# Shaping a minibinder to the helices of a HEPN domain protein

How can a small protein cover a surface that is both oily and charged? On the RiboL-PSP-HEPN domain-containing protein from Aphanizomenonaceae, the site is a mostly helical face where aromatic and aliphatic side chains lie among acids and lysines. A binder must shield the nonpolar groups from water without stranding the charges.

The target sequence: MQSEWSKYLCILVSGFLEESLRVLLEKYCQNKASPNIQKFVIKQIDNITNCKTEKIKRILGEFSPTWESEFSQKIHEQSKIDGEIKNSIDSVIDNRHKIAHGKSVGMSYSRVSNWYENVKQAVGILEEIIK

The starting binder, 70 residues in three helices: MSEEQKEALENAFRELFELAKRKKSKEGSEETYILWKKALDSFIDTVSDNVTDEEVEEVFKKVMEELEKQ

Structure prediction before any mutation:
């Protein structure tokens, strides 16, 4: 069953992922960088959007190749079904994009809530890495 | 659904919308995503307790109309 509130829930889950990444990187920057470098980095991360798995990896790799490899490894290791966390991140973002362009999506609460559970795991991994 | 459940759902929607608004206006803080997680978890807990899709949709529309006036 498709409902308007389920579409908004998808948007909110994608927003949670994007905000989590932005805040974690901002806090790292505030703890490690001089003020002028902080301002530059914060401006670069200010508009993080469309955070599919490969984009998250690329952003992490710009800070540290170790962060990129750790994220890849942990996402793989913590997936109960192969690729589950990666696919949930990518699905949330793909469907948010479709909703934003007024496209028809097969959206249900059970799909979005499952994606959210996997996104929470991904944010937990980001919390472990970005320190 | 009970009046208590309805109020909980309304509050969860309001909180989530406020957090999304803070992100959009770049007023987030280091705990913003933690509050966002708590609000999403609370929302899911509320709807898992015998609440129909139609009941959730009605609450959603009410809250969205309230926020339009802001």
């Amino acid at each position: 069953m498709q409902s308007e509130w389920s579409k908004y829930l998808c948007i909110l889950v994608s927003g949670f992922l994007e905000e989590s990444l932005r805040v974690l990187l901002e806090k790292y920057c505030q703890n490690k960088a001089s003020p002028n470098i902080q301002k530059f980095v914060i401006k670069q991360i200010d508009n993080i959007t469309n955070c599919k798995t490969e984009k998250i990896k690329r952003i992490l790799g710009e800070f540290s190749p170790t962060w990129e490899s750790e994220f890849s490894q942990k996402i793989h290791e913590q997936s109960k079904i192969d690729g589950e966390i990666k696919n949930s991140i990518d699905s949330v973002i793909d469907n948010r994009h479709k909703i934003a362009h007024g496209k028809s999506v097969g959206m249900s609460y059970s799909r979005v809530s499952n994606w959210y559970e996997n996104v929470k795991q991904a944010v937990g991994i980001l919390e472990e890495i970005i320190k | 659904m009970s009046e208590e459940q309805k109020e909980a759902l309304e509050n969860a929607f309001r909180e989530l919308f406020e957090l999304a608004k803070r992100k959009k206006s770049k007023e987030g803080s280091e705990e913003t995503y933690i509050l966002w997680k708590k609000a999403l978890d609370s929302f899911i807990d509320t709807v898992s307790d015998n609440v129909t899709d139609e009941e959730v949709e009605e609450v959603f529309k009410k809250v969205m109309e309230e926020l339009e006036k802001q």

All structures, gains, losses and neutral effects described here come from computation, not measurement. Each candidate makes one change to the reference, the best design so far, and is compared with it.

## Y33->A

What happens when Y33, in binder helix 2, shrinks to alanine? The prediction is a large loss. Tyrosine lies against target F16, E19, S20, V23, L24 and V123 and hydrogen-bonds to E127, whereas alanine only grazes part of this patch. Binder K26 also loses its salt bridge to target D46. The position seems to need a long reach.

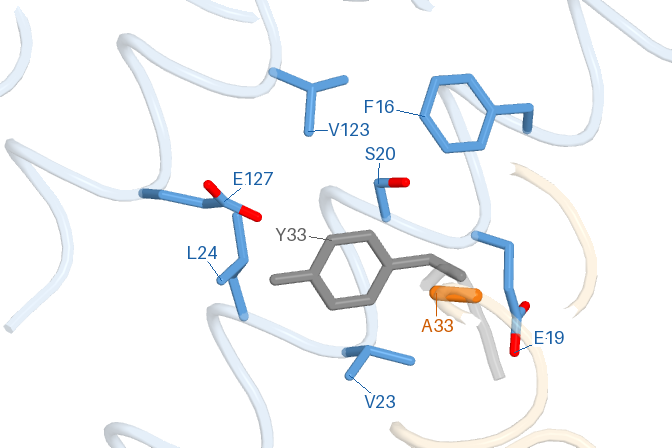
Y33->A near target F16, V23 and E127, with the old side chain gray, the new one orange and target residues blue. These views use one predicted model apiece and draw its polar contacts as dashes; a bond that most other predictions lack is treated as absent in the text.

## K37->T

How does threonine fare in place of K37 in binder helix 2? It is predicted to be very harmful. Lysine rests against target F16 and K120, with a backbone hydrogen bond involving target Y116. With threonine, the binder cannot be placed reliably. Threonine branches close to the backbone and forms helices poorly, which may unsettle this segment.

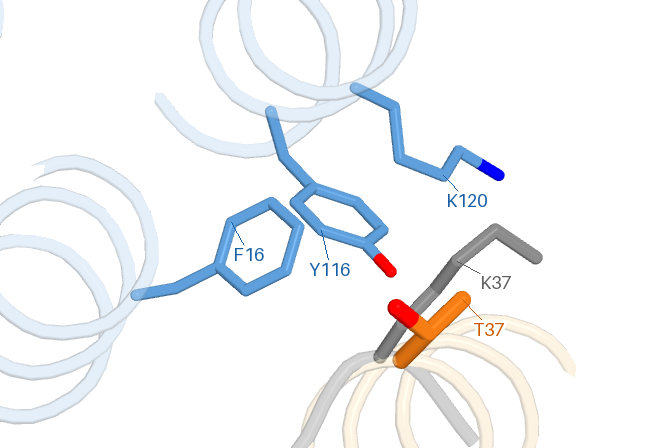
K37->T with target F16, Y116 and K120.

## K26->G

And if K26, in the loop after binder helix 1, becomes glycine? A large loss is predicted. Lysine forms a salt bridge with target D46 and a hydrogen bond with N47. The glycine version has no dependable binding arrangement, perhaps because it removes these links while also making the loop more flexible.

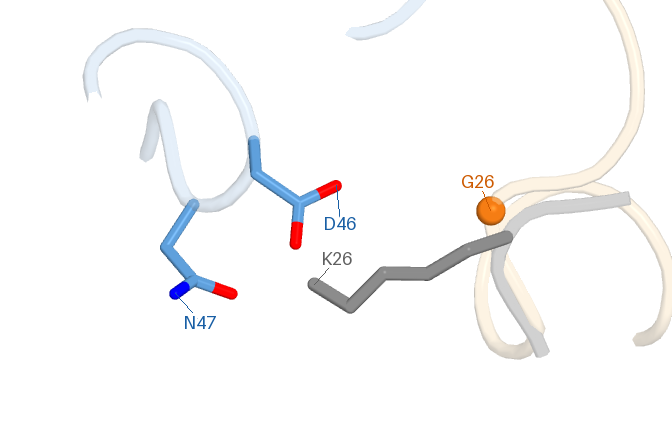
K26->G laid onto the earlier design's pose, with target D46 and N47.

## E57->D

What does shortening E57 to aspartate do in binder helix 3? The change is predicted to be harmful. Both acids hydrogen-bond to the backbone of target E4 and W5 and touch W5, and binder F13 now reaches W5 too. The contacts do not explain the loss, though aspartate's weaker preference for helices could contribute.

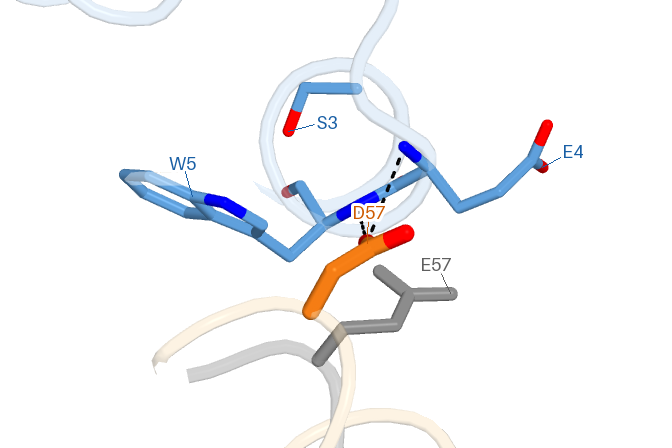
E57->D with target S3, E4 and W5.

## D41->I

Can isoleucine stand in for D41 in binder helix 2? The predicted result is a large loss. Aspartate accepts a hydrogen bond from target Y116 and pairs with the positive charge of K120. Isoleucine can do neither, and the modelled complex becomes uncertain. These polar target groups probably need a polar partner.

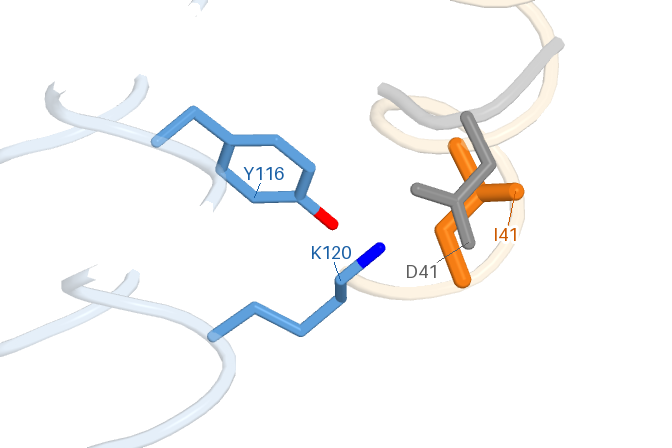
D41->I with target Y116 and K120.

## F43->R

What follows when F43 in binder helix 2 becomes arginine? This is predicted to be very harmful. The phenyl ring sits against target W5 and L9, and with arginine no trustworthy complex emerges. Burying a charge among these nonpolar side chains is likely to be costly.

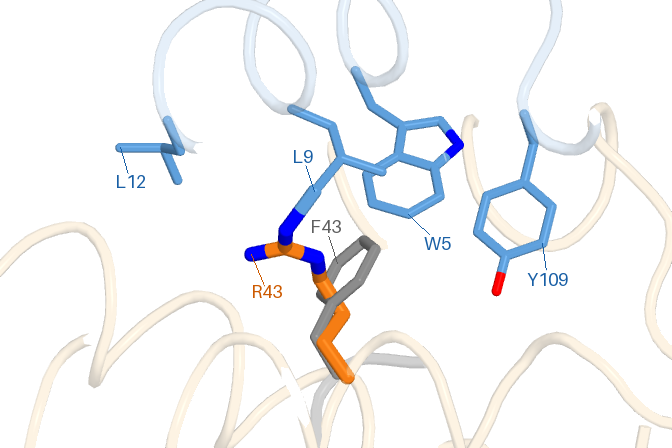
F43->R with target W5, L9, L12 and Y109.

## Y33->F

Does binder Y33 need its hydroxyl? Removing it gives a predicted loss, milder than with alanine. Phenylalanine still touches target F16, S20, V123 and E127, but it cannot hydrogen-bond to E127 and loses E19, V23 and L24. Binder K26 also gives up its bond to target N47. A polar tip appears to help seat this side chain.

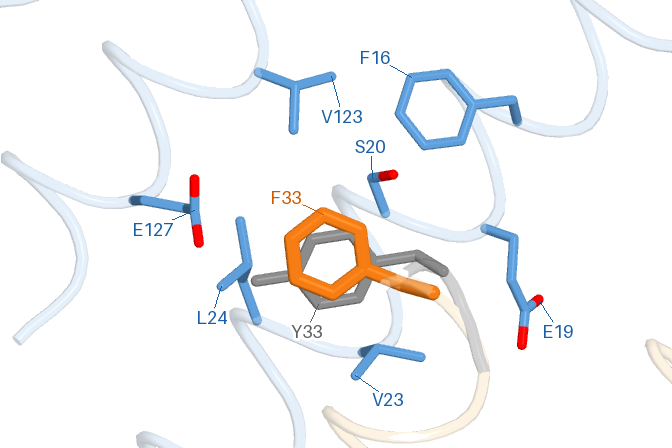
Y33->F with target F16, S20, V123 and E127.

## V56->T

How does threonine compare with the similarly shaped V56 in binder helix 3? It is predicted to be harmful. Both touch target W5, but threonine exchanges a methyl for a hydroxyl, plausibly a poorer neighbor for the ring. Binder F13 gains contact with W5, while binder K23 loses its salt bridge to target E18.

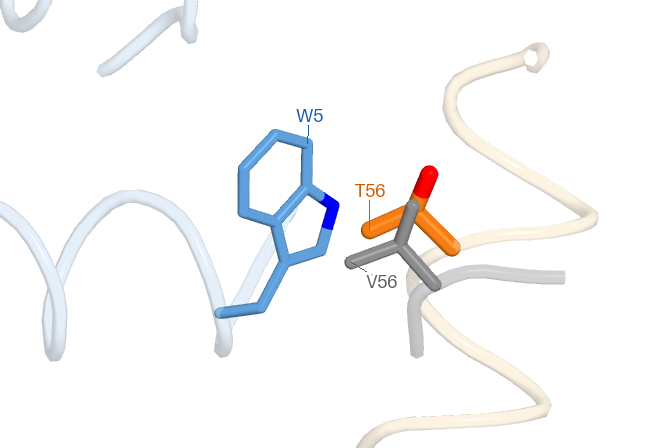
V56->T with target W5.

## K26->L

What about leucine at binder loop position K26? The outcome is a predicted loss, less severe than with glycine. Leucine finds no lasting contact where lysine engages target D46 and N47. Elsewhere, binder I44 reaches target S113, but the links from binder K23 to target E18 and binder D53 to target W5 disappear. Both replacements suggest that lysine's charged tip matters.

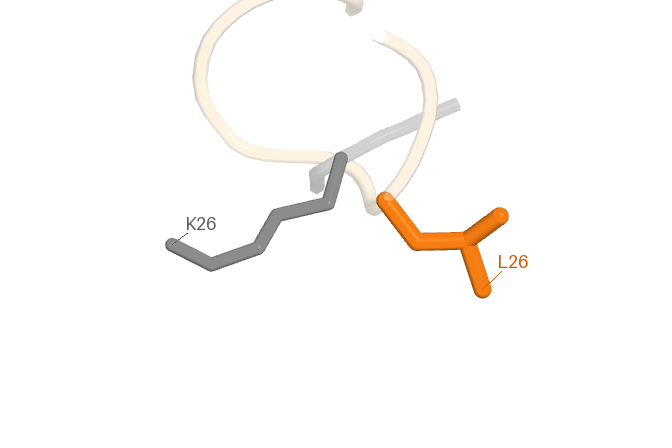
K26->L with the old binder laid onto the new pose, and no target residue near enough to draw.

## E30->M

What comes of exchanging E30, early in binder helix 2, for methionine? The exchange is predicted to be harmful. Glutamate forms a salt bridge with target K27, whereas methionine merely leans against it. The bridge from binder K23 to target E18 goes as well. Nonpolar contact seems a poor substitute for charge pairing here.

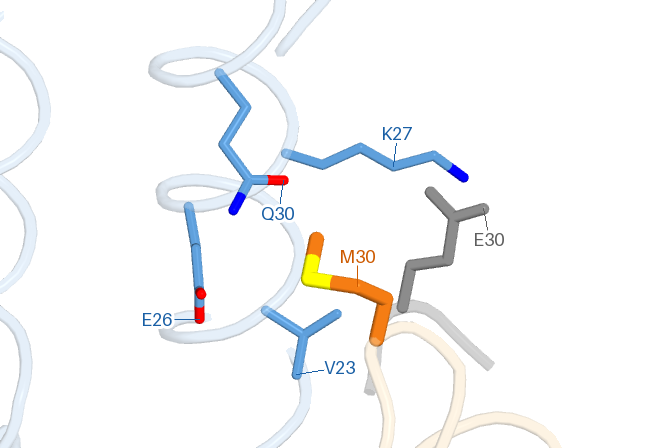
E30->M with target V23, E26 and K27.

## Y33->R

How does arginine fare in place of binder Y33? It brings a large predicted gain. Arginine keeps contact with target S20, V23 and L24, gives up F16, E19 and V123, and replaces the hydrogen bond to E127 with a salt bridge. Binder G28 also gains a backbone hydrogen bond with target R22, although binder T32 leaves target E19.

Together with alanine and phenylalanine, this suggests that reaching the target's acid with a complementary tip matters more than having a ring. This candidate becomes the reference.

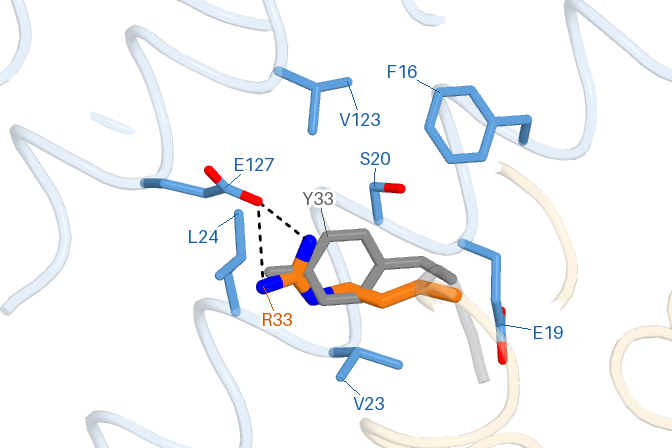
Y33->R with target S20, V23, L24 and E127.

## V56->T with R33 present

What does threonine at binder position 56 do in the new reference? Here the predicted loss is large. Contact with target W5 persists, but binder K23 loses target G15 and E18, and binder G28 loses its bond to target R22. W5 again seems to prefer a nonpolar neighbor, though why distant contacts shift is unclear.

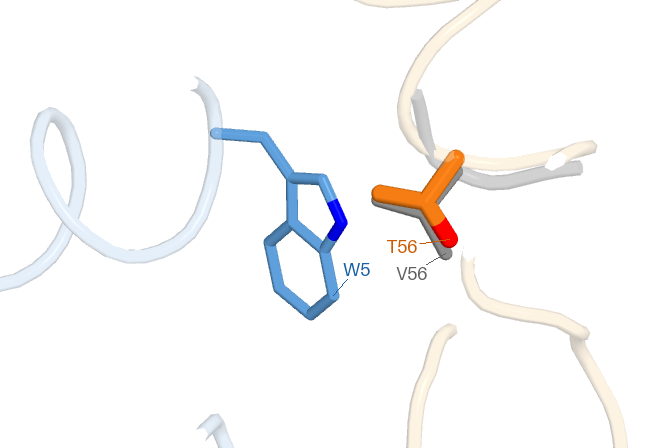
V56->T with target W5.

## A20->V

What if A20 in binder helix 1 grows to valine? The change is predicted to be very harmful. Either residue only brushes target Y8 and L12. Binder F13 gains target W5, but binder K23 loses target G15 and E18, and binder K26 loses target N47. The branched side chain may nudge helix 1 and its loop out of position.

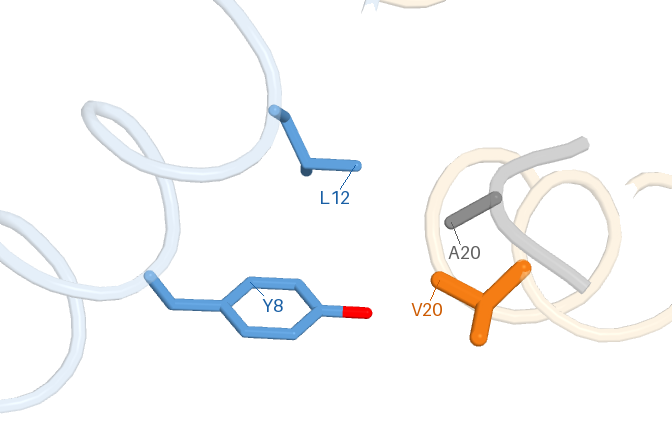
A20->V with target Y8 and L12.

## S48->D

What does aspartate do in place of S48, near the end of binder helix 2? It is predicted to be helpful. Serine makes no consistent contact, while aspartate touches target Y109 and hydrogen-bonds to it. A carboxylate is a good acceptor for a tyrosine hydroxyl and may secure this end of the helix. The candidate, carrying R33 and D48, becomes the reference.

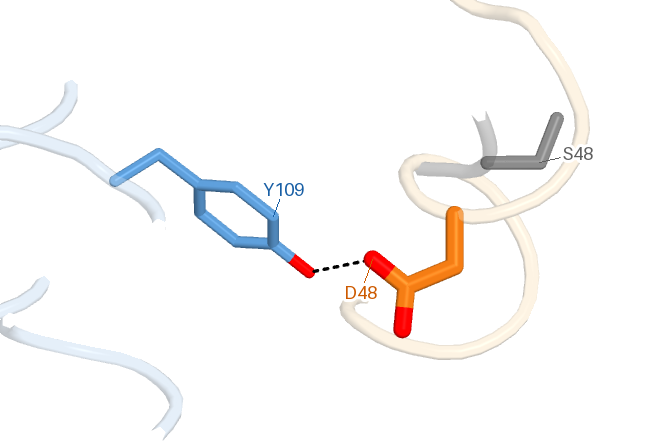
S48->D with target Y109.

## K37->A

How does trimming binder K37 to alanine turn out? It is predicted to be harmless, with about the same result as the reference, which is retained. Alanine loses target K120 but keeps F16 and the backbone hydrogen bond involving Y116, and binder M64 gains target Y8. Lysine's charge thus looks dispensable. The earlier loss with threonine more likely reflects its branching, although that comparison used a different reference.

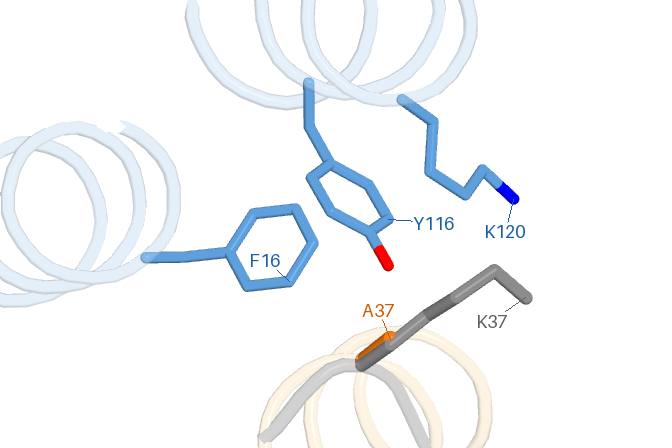
K37->A with target F16, Y116 and K120.

## W36->M

Can methionine take over from W36 in binder helix 2? A large loss is predicted. Tryptophan covers target L12, G15, F16 and E19 and hydrogen-bonds to the backbone of L12. Methionine keeps only G15 and F16, and binder K23 loses its contacts despite some new packing elsewhere. Lacking a side chain, target G15 probably leaves a hollow that suits a broad, flat ring.

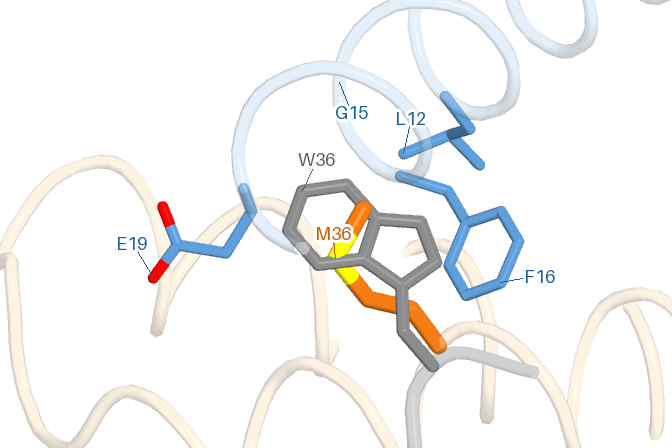
W36->M with target L12, G15, F16 and E19.

## K23->A

What is the effect of alanine at K23 in binder helix 1? It is predicted to be harmful. Lysine lies along target G15 and E19 and forms a salt bridge with E18, while alanine keeps only E19. This acidic stretch appears to favor a long, positive side chain.

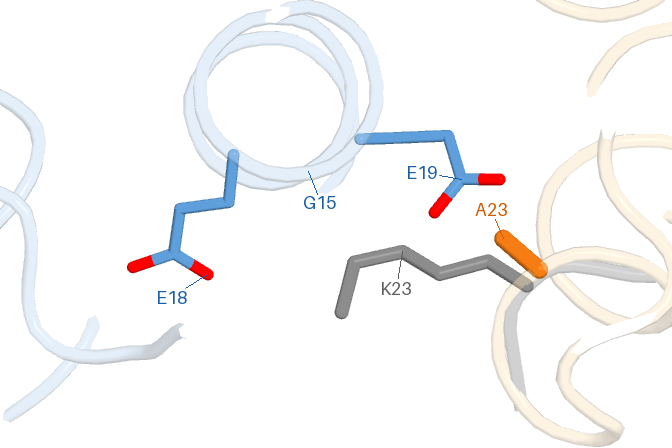
K23->A with target G15, E18 and E19.

## K23->L

And leucine at binder K23? The predicted loss is large, greater than with alanine. Leucine likewise touches only target E19. Binder F13 gains target W5, but binder E30 loses its bridge to target K27, binder W36 leaves target E19, and binder D53 loses its backbone bond with target W5. Uncharged bulk may disturb its neighbors without replacing the salt bridge.

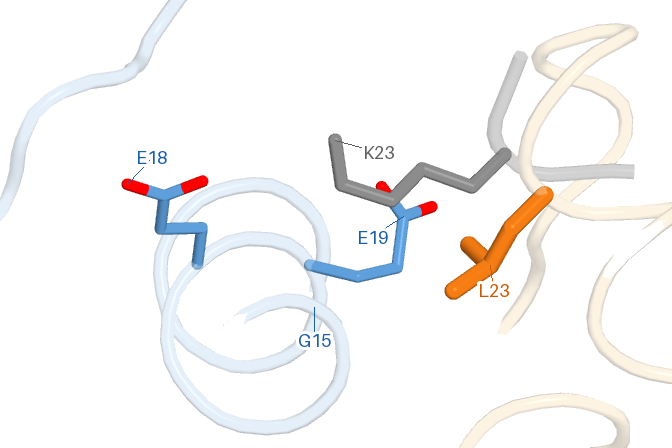
K23->L with target G15, E18 and E19.

## What this target wants from a binder

The best design carries Y33->R and S48->D. It shows a large predicted gain over the start, and its interface is modelled with confidence.

Its sequence: MSEEQKEALENAFRELFELAKRKKSKEGSEETRILWKKALDSFIDTVDDNVTDEEVEEVFKKVMEELEKQ

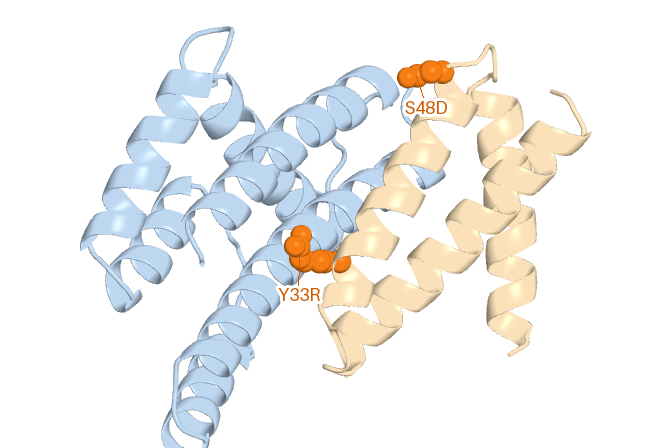
The whole final complex, with the target pale blue, the binder pale orange and the side chains that differ from the start as orange spheres.

The predictions favor a nonpolar center built mainly on binder helix 2. W36 supplies a broad ring over target L12, G15 and F16, F43 meets target W5 and L9, and V56 in helix 3 gives W5 another nonpolar neighbor. Binder L16, L40, I44, V47 and F60 extend this surface, though no candidate tests them.

Around that center, the predictions favor matched charges and hydrogen bonds. Binder K23, K26 and R33 offer long, positive side chains to target E18, D46 and E127, respectively. Among the binder's acids, E30 meets target K27, D41 meets Y116 and K120, and D48 meets Y109. At binder position 57, glutamate is preferred to aspartate beside the backbone of target E4 and W5.

The predictions argue against replacing these charged partners with nonpolar residues, shrinking binder positions 33 or 36, or placing a charge at 43 or a hydroxyl at 56. They also disfavor side chains that branch near the backbone at binder positions 20 and 37, where alanine is enough.